A tryptophan, set in a strand near the N terminus, is the most distinctive residue of the site examined here on a DUF5348 domain-containing protein from Eubacteriales. The site spans several strands and adjoining loops, and the binder is a helical minibinder of 92 residues. All structures and outcomes described here are computed predictions, and none has been measured in an experiment.

Target sequence: MIGQLIWNHDRPDIAFDTGALYGGLHRGDCFQCRVDERWLNVRLEYANDWVLIHSDGSIPIRYGVLVRI

Starting binder sequence: MSEAKKEELIQTLIQLLREAGFFDDLSEETQRFMARLILNRILTDGFDEEFVIAHIASFVQPALERDRDRTIRRIERIVERFRDEYERVKAQ

Co-folded model of the target and the binder:
């Protein structure tokens, strides 16, 4: 399922092109993020702010990017 | 609504958001997906300005953090222009 990573009220969420919402993402949730025409496996975490963890480091979240879960 | 009209509206929304600088770092694939998402919601549930504003705002949190009032006004202008175009295309 492909959707867009959005900021929804107080947490990251996914909006699908049907208009449905995933319903709020949580720490530890894993999905894929579209970066440079590749799907990267990421894990959502929270420290000082929400971040995506990929392999060897953190990626700042860019809301609007495509995700697959 | 015809596929040609849908395509016209998708491109209009993409252009409005690019002109505002909200899309500069997103791929064309992503921009199109977002515009289609907004249009599909409008076609299903009607033009809900609050929904469209909120959805655009979800993508521009850094701009909101820098200057919330200015960013909201820019989003509102985009939504107003898009509503006008939507009504024009729909009336054809």
């Amino acid at each position: 399922m492909i959707g867009q990573l959005i900021w929804n009220h107080d947490r990251p969420d996914i909006a699908f092109d049907t208009g449905a919402l995933y319903g709020g993402l949580h720490r530890g949730d894993c999905f894929q993020c579209r970066v440079d025409e590749r799907w990267l496996n990421v894990r959502l975490e929270y420290a000082n702010d929400w971040v995506l963890i990929h392999s060897d480091g953190s990626i700042p979240i860019r809301y609007g990017v495509l995700v697959r879960i | 609504m015809s596929e040609a009209k849908k395509e016209e509206l998708i491109q209009t929304l993409i252009q409005l958001l690019r002109e505002a600088g909200f899309f500069d770092d997103l791929s064309e694939e992503t921009q199109r997906f977002m515009a289609r998402l907004i249009l599909n919601r409008i076609l299903t549930d009607g033009f809900d300005e609050e929904f469209v504003i909120a959805h655009i705002a979800s993508f521009v949190q850094p701009a909101l953090e820098r200057d919330r009032d200015r960013t909201i006004r820019r989003i509102e202008r985009i939504v107003e222009r898009f509503r006008d175009e939507y009504e024009r295309v729909k009336a054809q």

In the starting design, binder helix 2 lies across the target from Leu66 and Gln4 to the loop containing Asp17 and Gly19. Helix 3 meets target Ile6 and Trp7, and the binder loop preceding helix 2 rests against target Arg62.

The binder with Ser58→Arg is a weaker predicted hit than the starting design. In helix 3, serine rests against target Trp7, whereas arginine also reaches Ile6 and forms a backbone-to-backbone hydrogen bond with Trp7. These added contacts do not explain the decline, although a long, charged side chain may be hard to accommodate so close to the target strand.

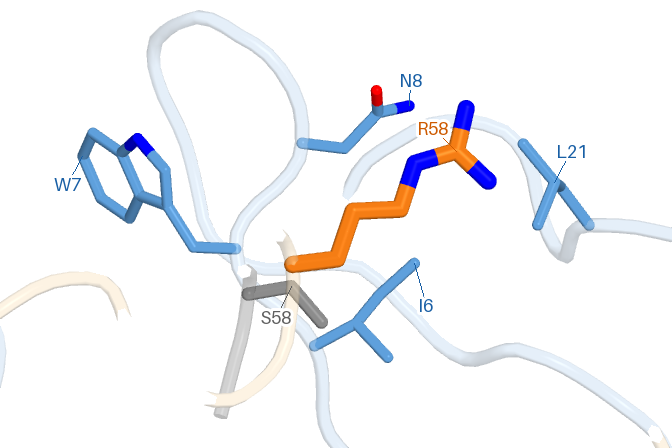
Binder Ser58→Arg, with the old side chain in gray, the new one in orange, and target Ile6, Trp7, Asn8 and Leu21 in blue. Dashes in these pictures mark polar contacts in a single prediction; the text follows the consensus of the predictions, so the two can differ.

The Arg41→Met variant shows reduced predicted binding to the target. Arg41, in binder helix 2, lies against target Gly19 and hydrogen bonds to its backbone. Methionine has no side-chain donor and only grazes Gly19, which suggests that the polar contact matters.

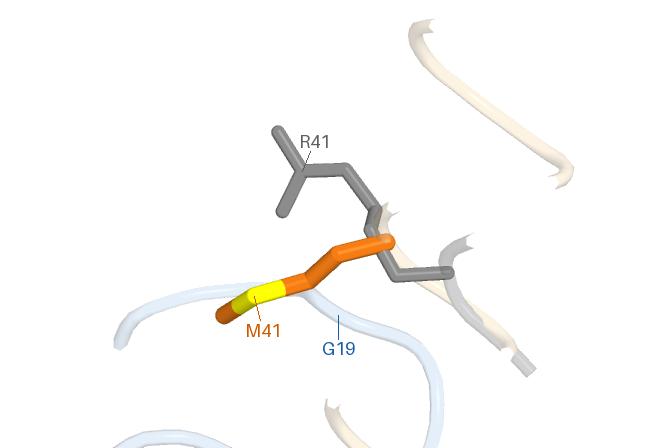
Binder Arg41→Met beside target Gly19.

The Leu26→Phe variant is predicted to be about as good a binder as the starting design. From the binder loop, leucine contacts target Arg62, and the larger ring extends to Gly64 and Val65. Binder His55 gains a hydrogen bond to target Gln4, but binder Phe59 loses contact with target Gln4, Ile6 and Tyr63. Gains and losses plausibly cancel, and leucine is retained.

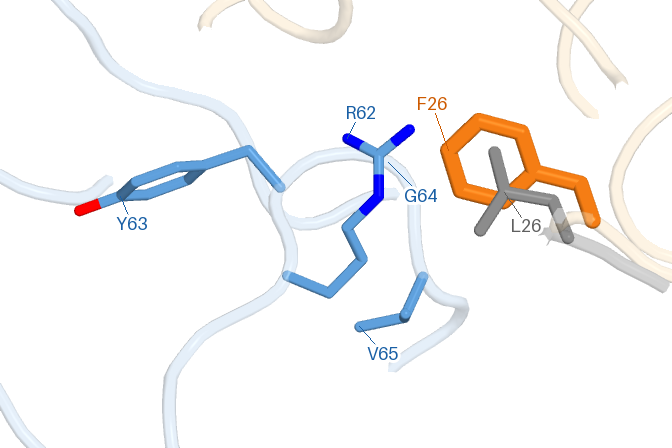
Binder Leu26→Phe with target Arg62, Tyr63, Gly64 and Val65.

By the model's reckoning, the Phe33→Val variant is a far weaker binder than the starting design. The phenylalanine ring projects from helix 2 onto target Ile2, Gly3, Gln4, Asp17 and Leu66. With valine, the binder cannot be placed reliably on the target, probably because a short, branched side chain cannot span this patch.

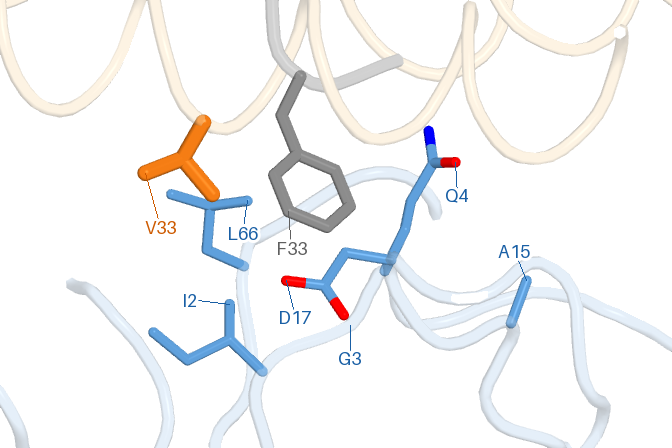
Binder Phe33→Val with target Ile2, Gly3, Gln4, Ala15, Asp17 and Leu66.

The Phe33→Met variant looks, in the prediction, like a far worse binder than the starting design. Methionine is hydrophobic and longer than valine, yet the arrangement of the complex is again uncertain. Together, these variants suggest that the surface around target Gly3 needs a broad, flat ring.

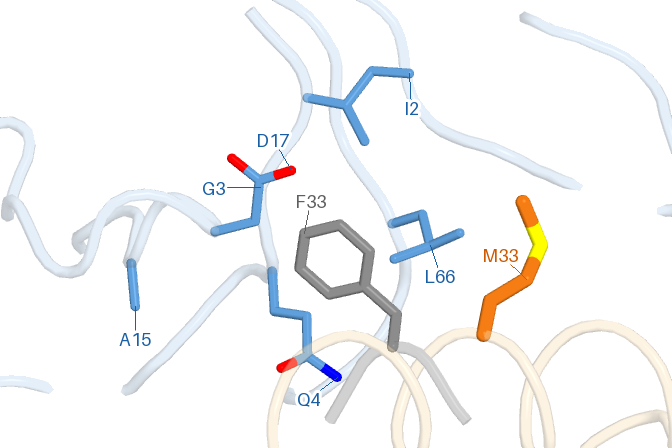
Binder Phe33→Met with target Ile2, Gly3, Gln4, Ala15, Asp17 and Leu66.

Following His55→Met, the binder is expected to bind the target much more weakly. His55, in binder helix 3, only brushes target Gln4, Ile6 and Ala15, yet replacing it leaves no dependable model of the complex. Such light contacts do not account for so large a loss.

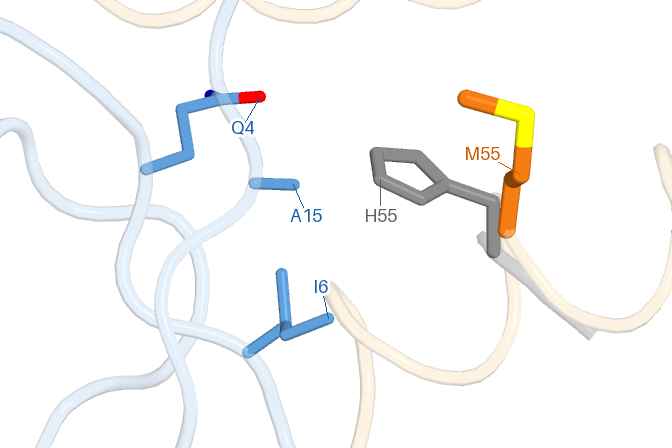
Binder His55→Met, laid onto the earlier design's pose, with target Gln4, Ile6 and Ala15.

The binder with Leu37→Phe is a far stronger predicted hit than the starting design. In helix 2, leucine contacts target Ala15, Phe16 and Asp17, while phenylalanine keeps Ala15 and reaches Gly19 and Leu21. The ring appears to fill the surface beside this loop more completely.

The interface also shifts elsewhere. Binder Thr30 trades its contact with target Leu66 for a backbone hydrogen bond with Gln4, and binder His55 settles against target Ile6. Binder Glu29 loses a salt bridge to target Arg34, and binder Met34 no longer rests on target Gln4. Phe37 is carried forward.

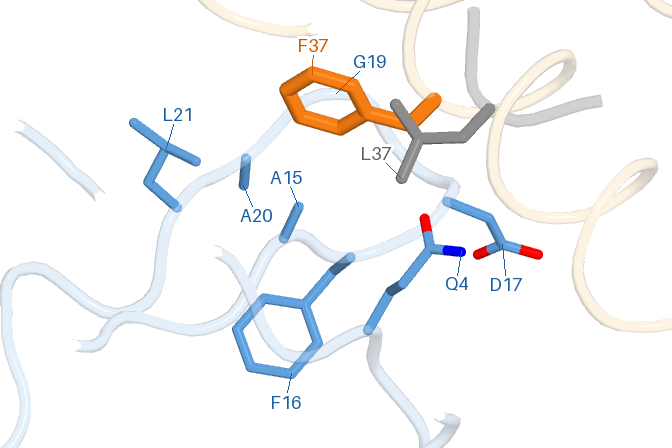
Binder Leu37→Phe with target residues including Ala15, Phe16, Asp17, Gly19 and Leu21.

The Arg41→Glu variant shows sharply reduced predicted binding relative to the best design so far. Arginine donates a hydrogen bond to the backbone of target Gly19, which a glutamate side chain cannot do, and the variant has no well-defined placement. As with methionine, the missing donor is a likely cause, perhaps compounded by negative charge near the loop's carbonyl oxygens.

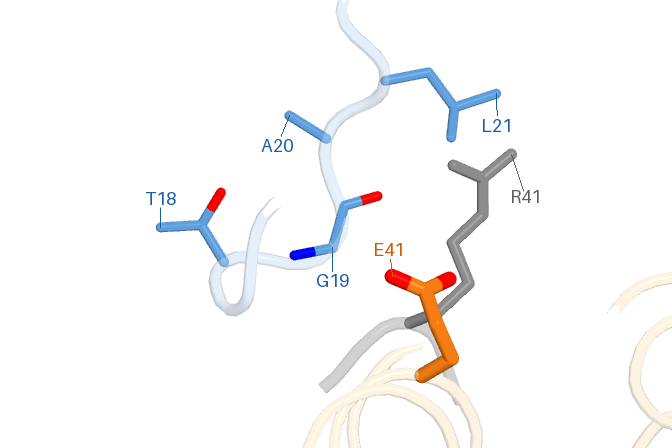
Binder Arg41→Glu with target Thr18, Gly19, Ala20 and Leu21.

The Asn40→Val variant is modelled as roughly as good a binder as the best design so far. Asparagine, in helix 2, hydrogen bonds to the backbone of target Asp17 and touches Thr18, and valine keeps only the Thr18 contact. The hydrogen bond therefore seems dispensable, but the substitution brings no gain and is not kept.

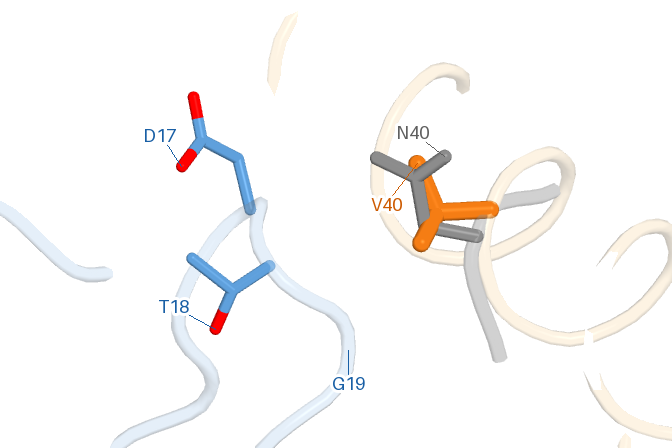
Binder Asn40→Val with target Asp17, Thr18 and Gly19.

By the model's reckoning, the Ser58→Gly variant is a much stronger binder than the best design so far. Serine sits against target Trp7, whereas glycine only skims Trp7 and Tyr63, so direct contacts do not explain the gain. One inference, consistent with the arginine result, is that removing the side chain lets helix 3 fit more easily against the target strand. Gly58 is carried forward with Phe37.

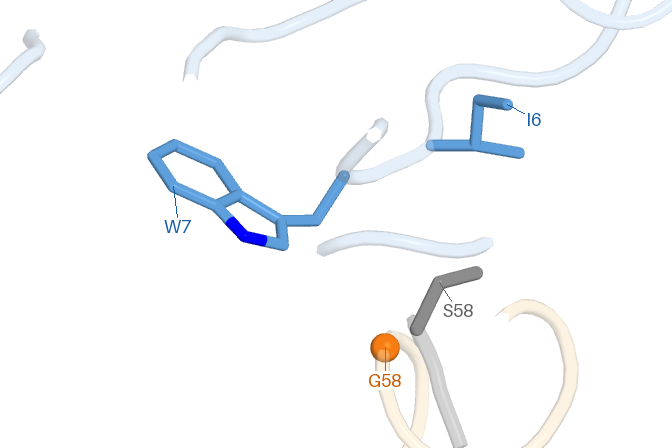
Binder Ser58→Gly beside target Ile6 and Trp7.

In the model, the Arg36→Asp variant looks like a far worse binder than the best design so far. Arg36, in binder helix 2, lies along target Asp17 and forms a salt bridge with it. Aspartate would bring like charges together, and that repulsion probably explains why no reliable bound arrangement emerges.

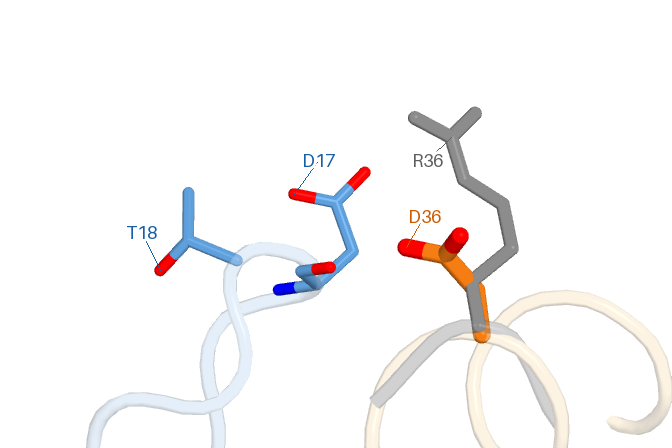
Binder Arg36→Asp, laid onto the earlier design's pose, with target Asp17 and Thr18.

Following Leu26→Ile, the binder is predicted to bind much more weakly. Leucine now makes only glancing contact with target Tyr63 and Gly64, and isoleucine makes none consistently. Neighbouring binder Asp25 also loses its salt bridge to target Arg62. Since phenylalanine is tolerated in the starting design, branching next to the backbone may be what disturbs this loop.

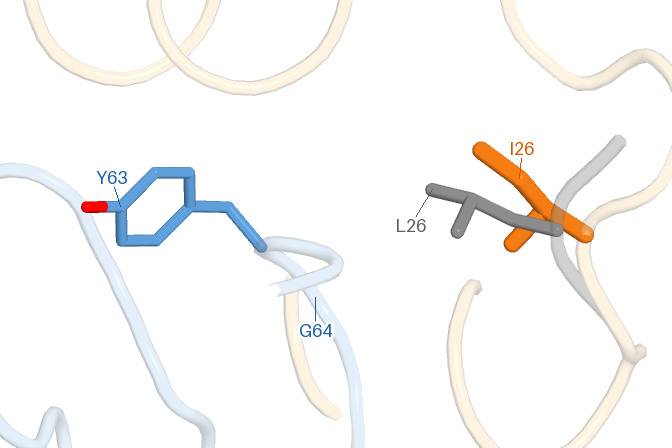
Binder Leu26→Ile beside target Tyr63 and Gly64.

The binder with Glu29→Ser is a far weaker computed hit than the best design so far. Glutamate, early in helix 2, leans on target Leu66, while serine makes no lasting contact. The salt bridge to target Arg34 is already absent before this substitution, so the decline may reflect the shorter reach of serine or its lower helix propensity.

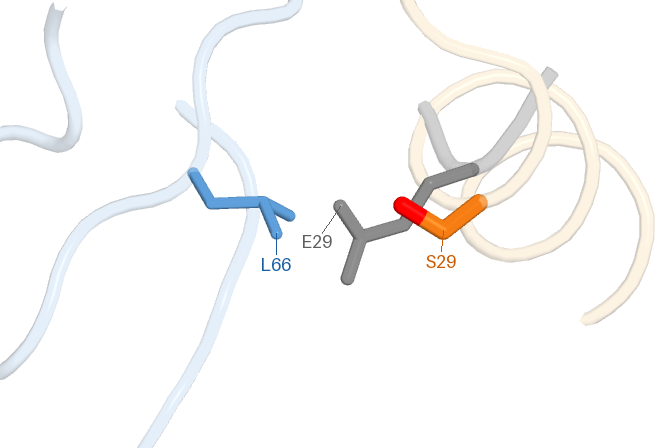
Binder Glu29→Ser beside target Leu66.

The His55→Met variant, now made alongside Phe37 and Gly58, shows essentially unchanged predicted binding. Histidine contacts target Ile6, and methionine adds Leu21. Binder Phe37 gains target Phe16, while target Trp7 gains a backbone hydrogen bond with binder Gly58 and contact with binder Gln61. Binder Phe59 loses target Tyr63. The substitution is not kept, but the contrast with its effect on the starting design indicates that tolerance depends on the surrounding interface.

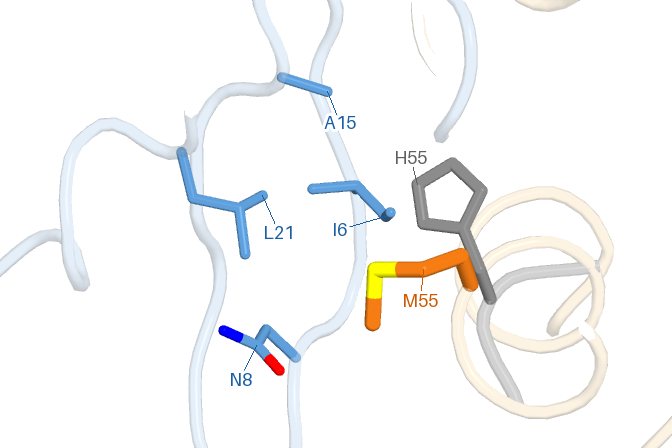
Binder His55→Met with target Ile6, Asn8, Ala15 and Leu21.

The Thr30→Glu variant is predicted to be a better binder than the best design so far. At this point threonine, in helix 2, has a backbone hydrogen bond with target Gln4 and touches Leu66. Glutamate preserves both, reaches target Gly64 and forms a salt bridge with Arg62, which binder Asp25 gives up. Binder Phe37 and Phe51 gain contact with target Phe16 and Leu21, respectively, and binder His55 hydrogen bonds to target Asn8, while binder Phe59 loses target Tyr63. Pairing with the target arginine from the helix may seat the binder better than pairing from the loop. Glu30 is carried forward.

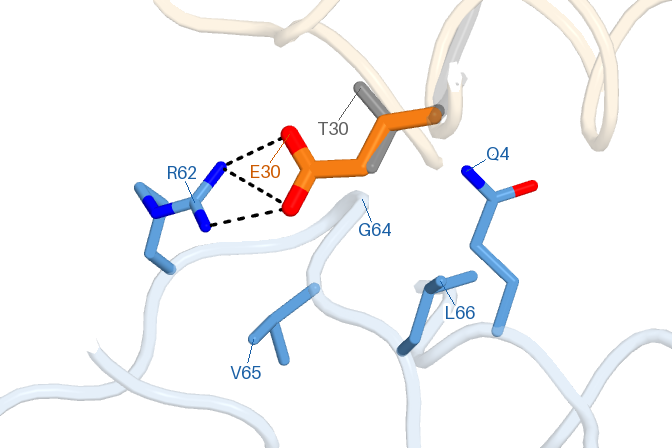
Binder Thr30→Glu with target Gln4, Arg62, Gly64, Val65 and Leu66.

By the model's reckoning, the Phe51→Val variant is about as good a binder as the best design so far. Phenylalanine, in helix 3, contacts target Leu21, which valine does not reliably reach. Binder His55 loses its contacts with target Asn8 and Leu21, while binder Phe37 gains target Ile6. The lost contacts appear to be minor or compensated, and Phe51 is retained.

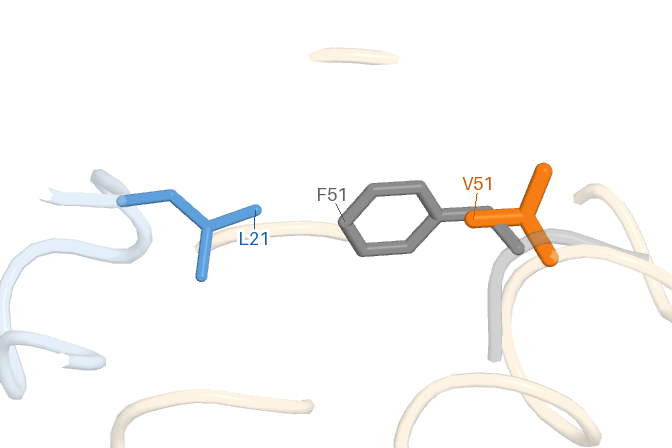
Binder Phe51→Val beside target Leu21.

The Arg36→Leu variant looks, as computed, like neither a better nor a worse binder than the best design so far. Leucine still rests against target Asp17 but cannot form the salt bridge. This suggests that side-chain contact is sufficient here, and that aspartate fares poorly for reasons beyond the missing bridge. Arg36 is retained.

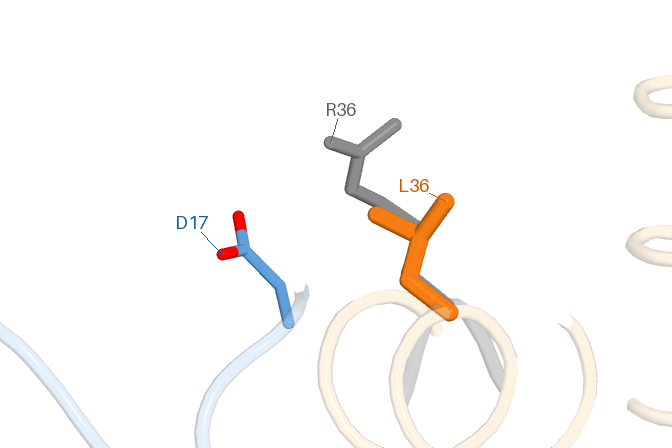
Binder Arg36→Leu beside target Asp17.

The best design overall carries Thr30→Glu, Leu37→Phe and Ser58→Gly. It is predicted to bind far better than the starting design, and its interface is modelled with confidence.

Final binder sequence: MSEAKKEELIQTLIQLLREAGFFDDLSEEEQRFMARFILNRILTDGFDEEFVIAHIAGFVQPALERDRDRTIRRIERIVERFRDEYERVKAQ

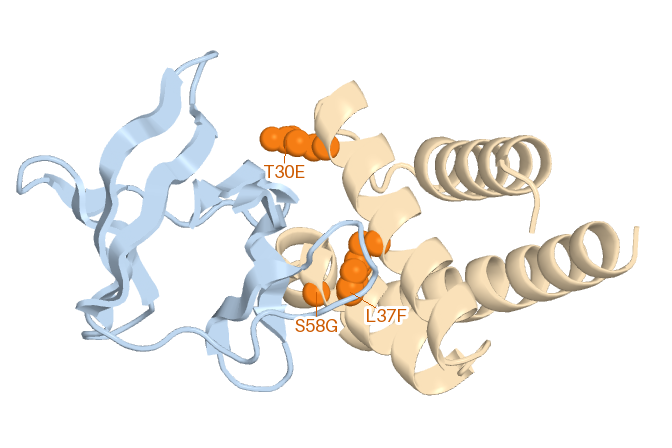
The final complex, with the target in pale blue, the binder in pale orange, and the side chains that differ from the start as orange spheres.

The predictions favor a binder whose helix 2 carries the interface with aromatic side chains: Phe33 over target Ile2, Gly3, Gln4 and Leu66, and Phe37 against target Ala15, Phe16, Gly19 and Leu21. Around these rings, they favor long side chains, with binder Glu29 reaching target Leu66, binder Glu30 pairing with target Arg62, and binder Arg41 donating a hydrogen bond to the backbone of target Gly19. In helix 3, they favor glycine at position 58, whose backbone hydrogen bonds with that of target Trp7 in the final model.

Binder positions 36, 40 and 51 are more permissive, accepting leucine, valine and valine, respectively, while position 55 accepts methionine in the design with Phe37 and Gly58 but not in the starting one. The predictions disfavor replacing the ring at binder position 33 with a non-aromatic side chain, removing the donor at 41, shortening 29 to serine, and placing isoleucine at 26 or a large side chain at 58. They weigh heavily against acidic residues at binder positions 36 and 41, which face the target's Asp17 loop.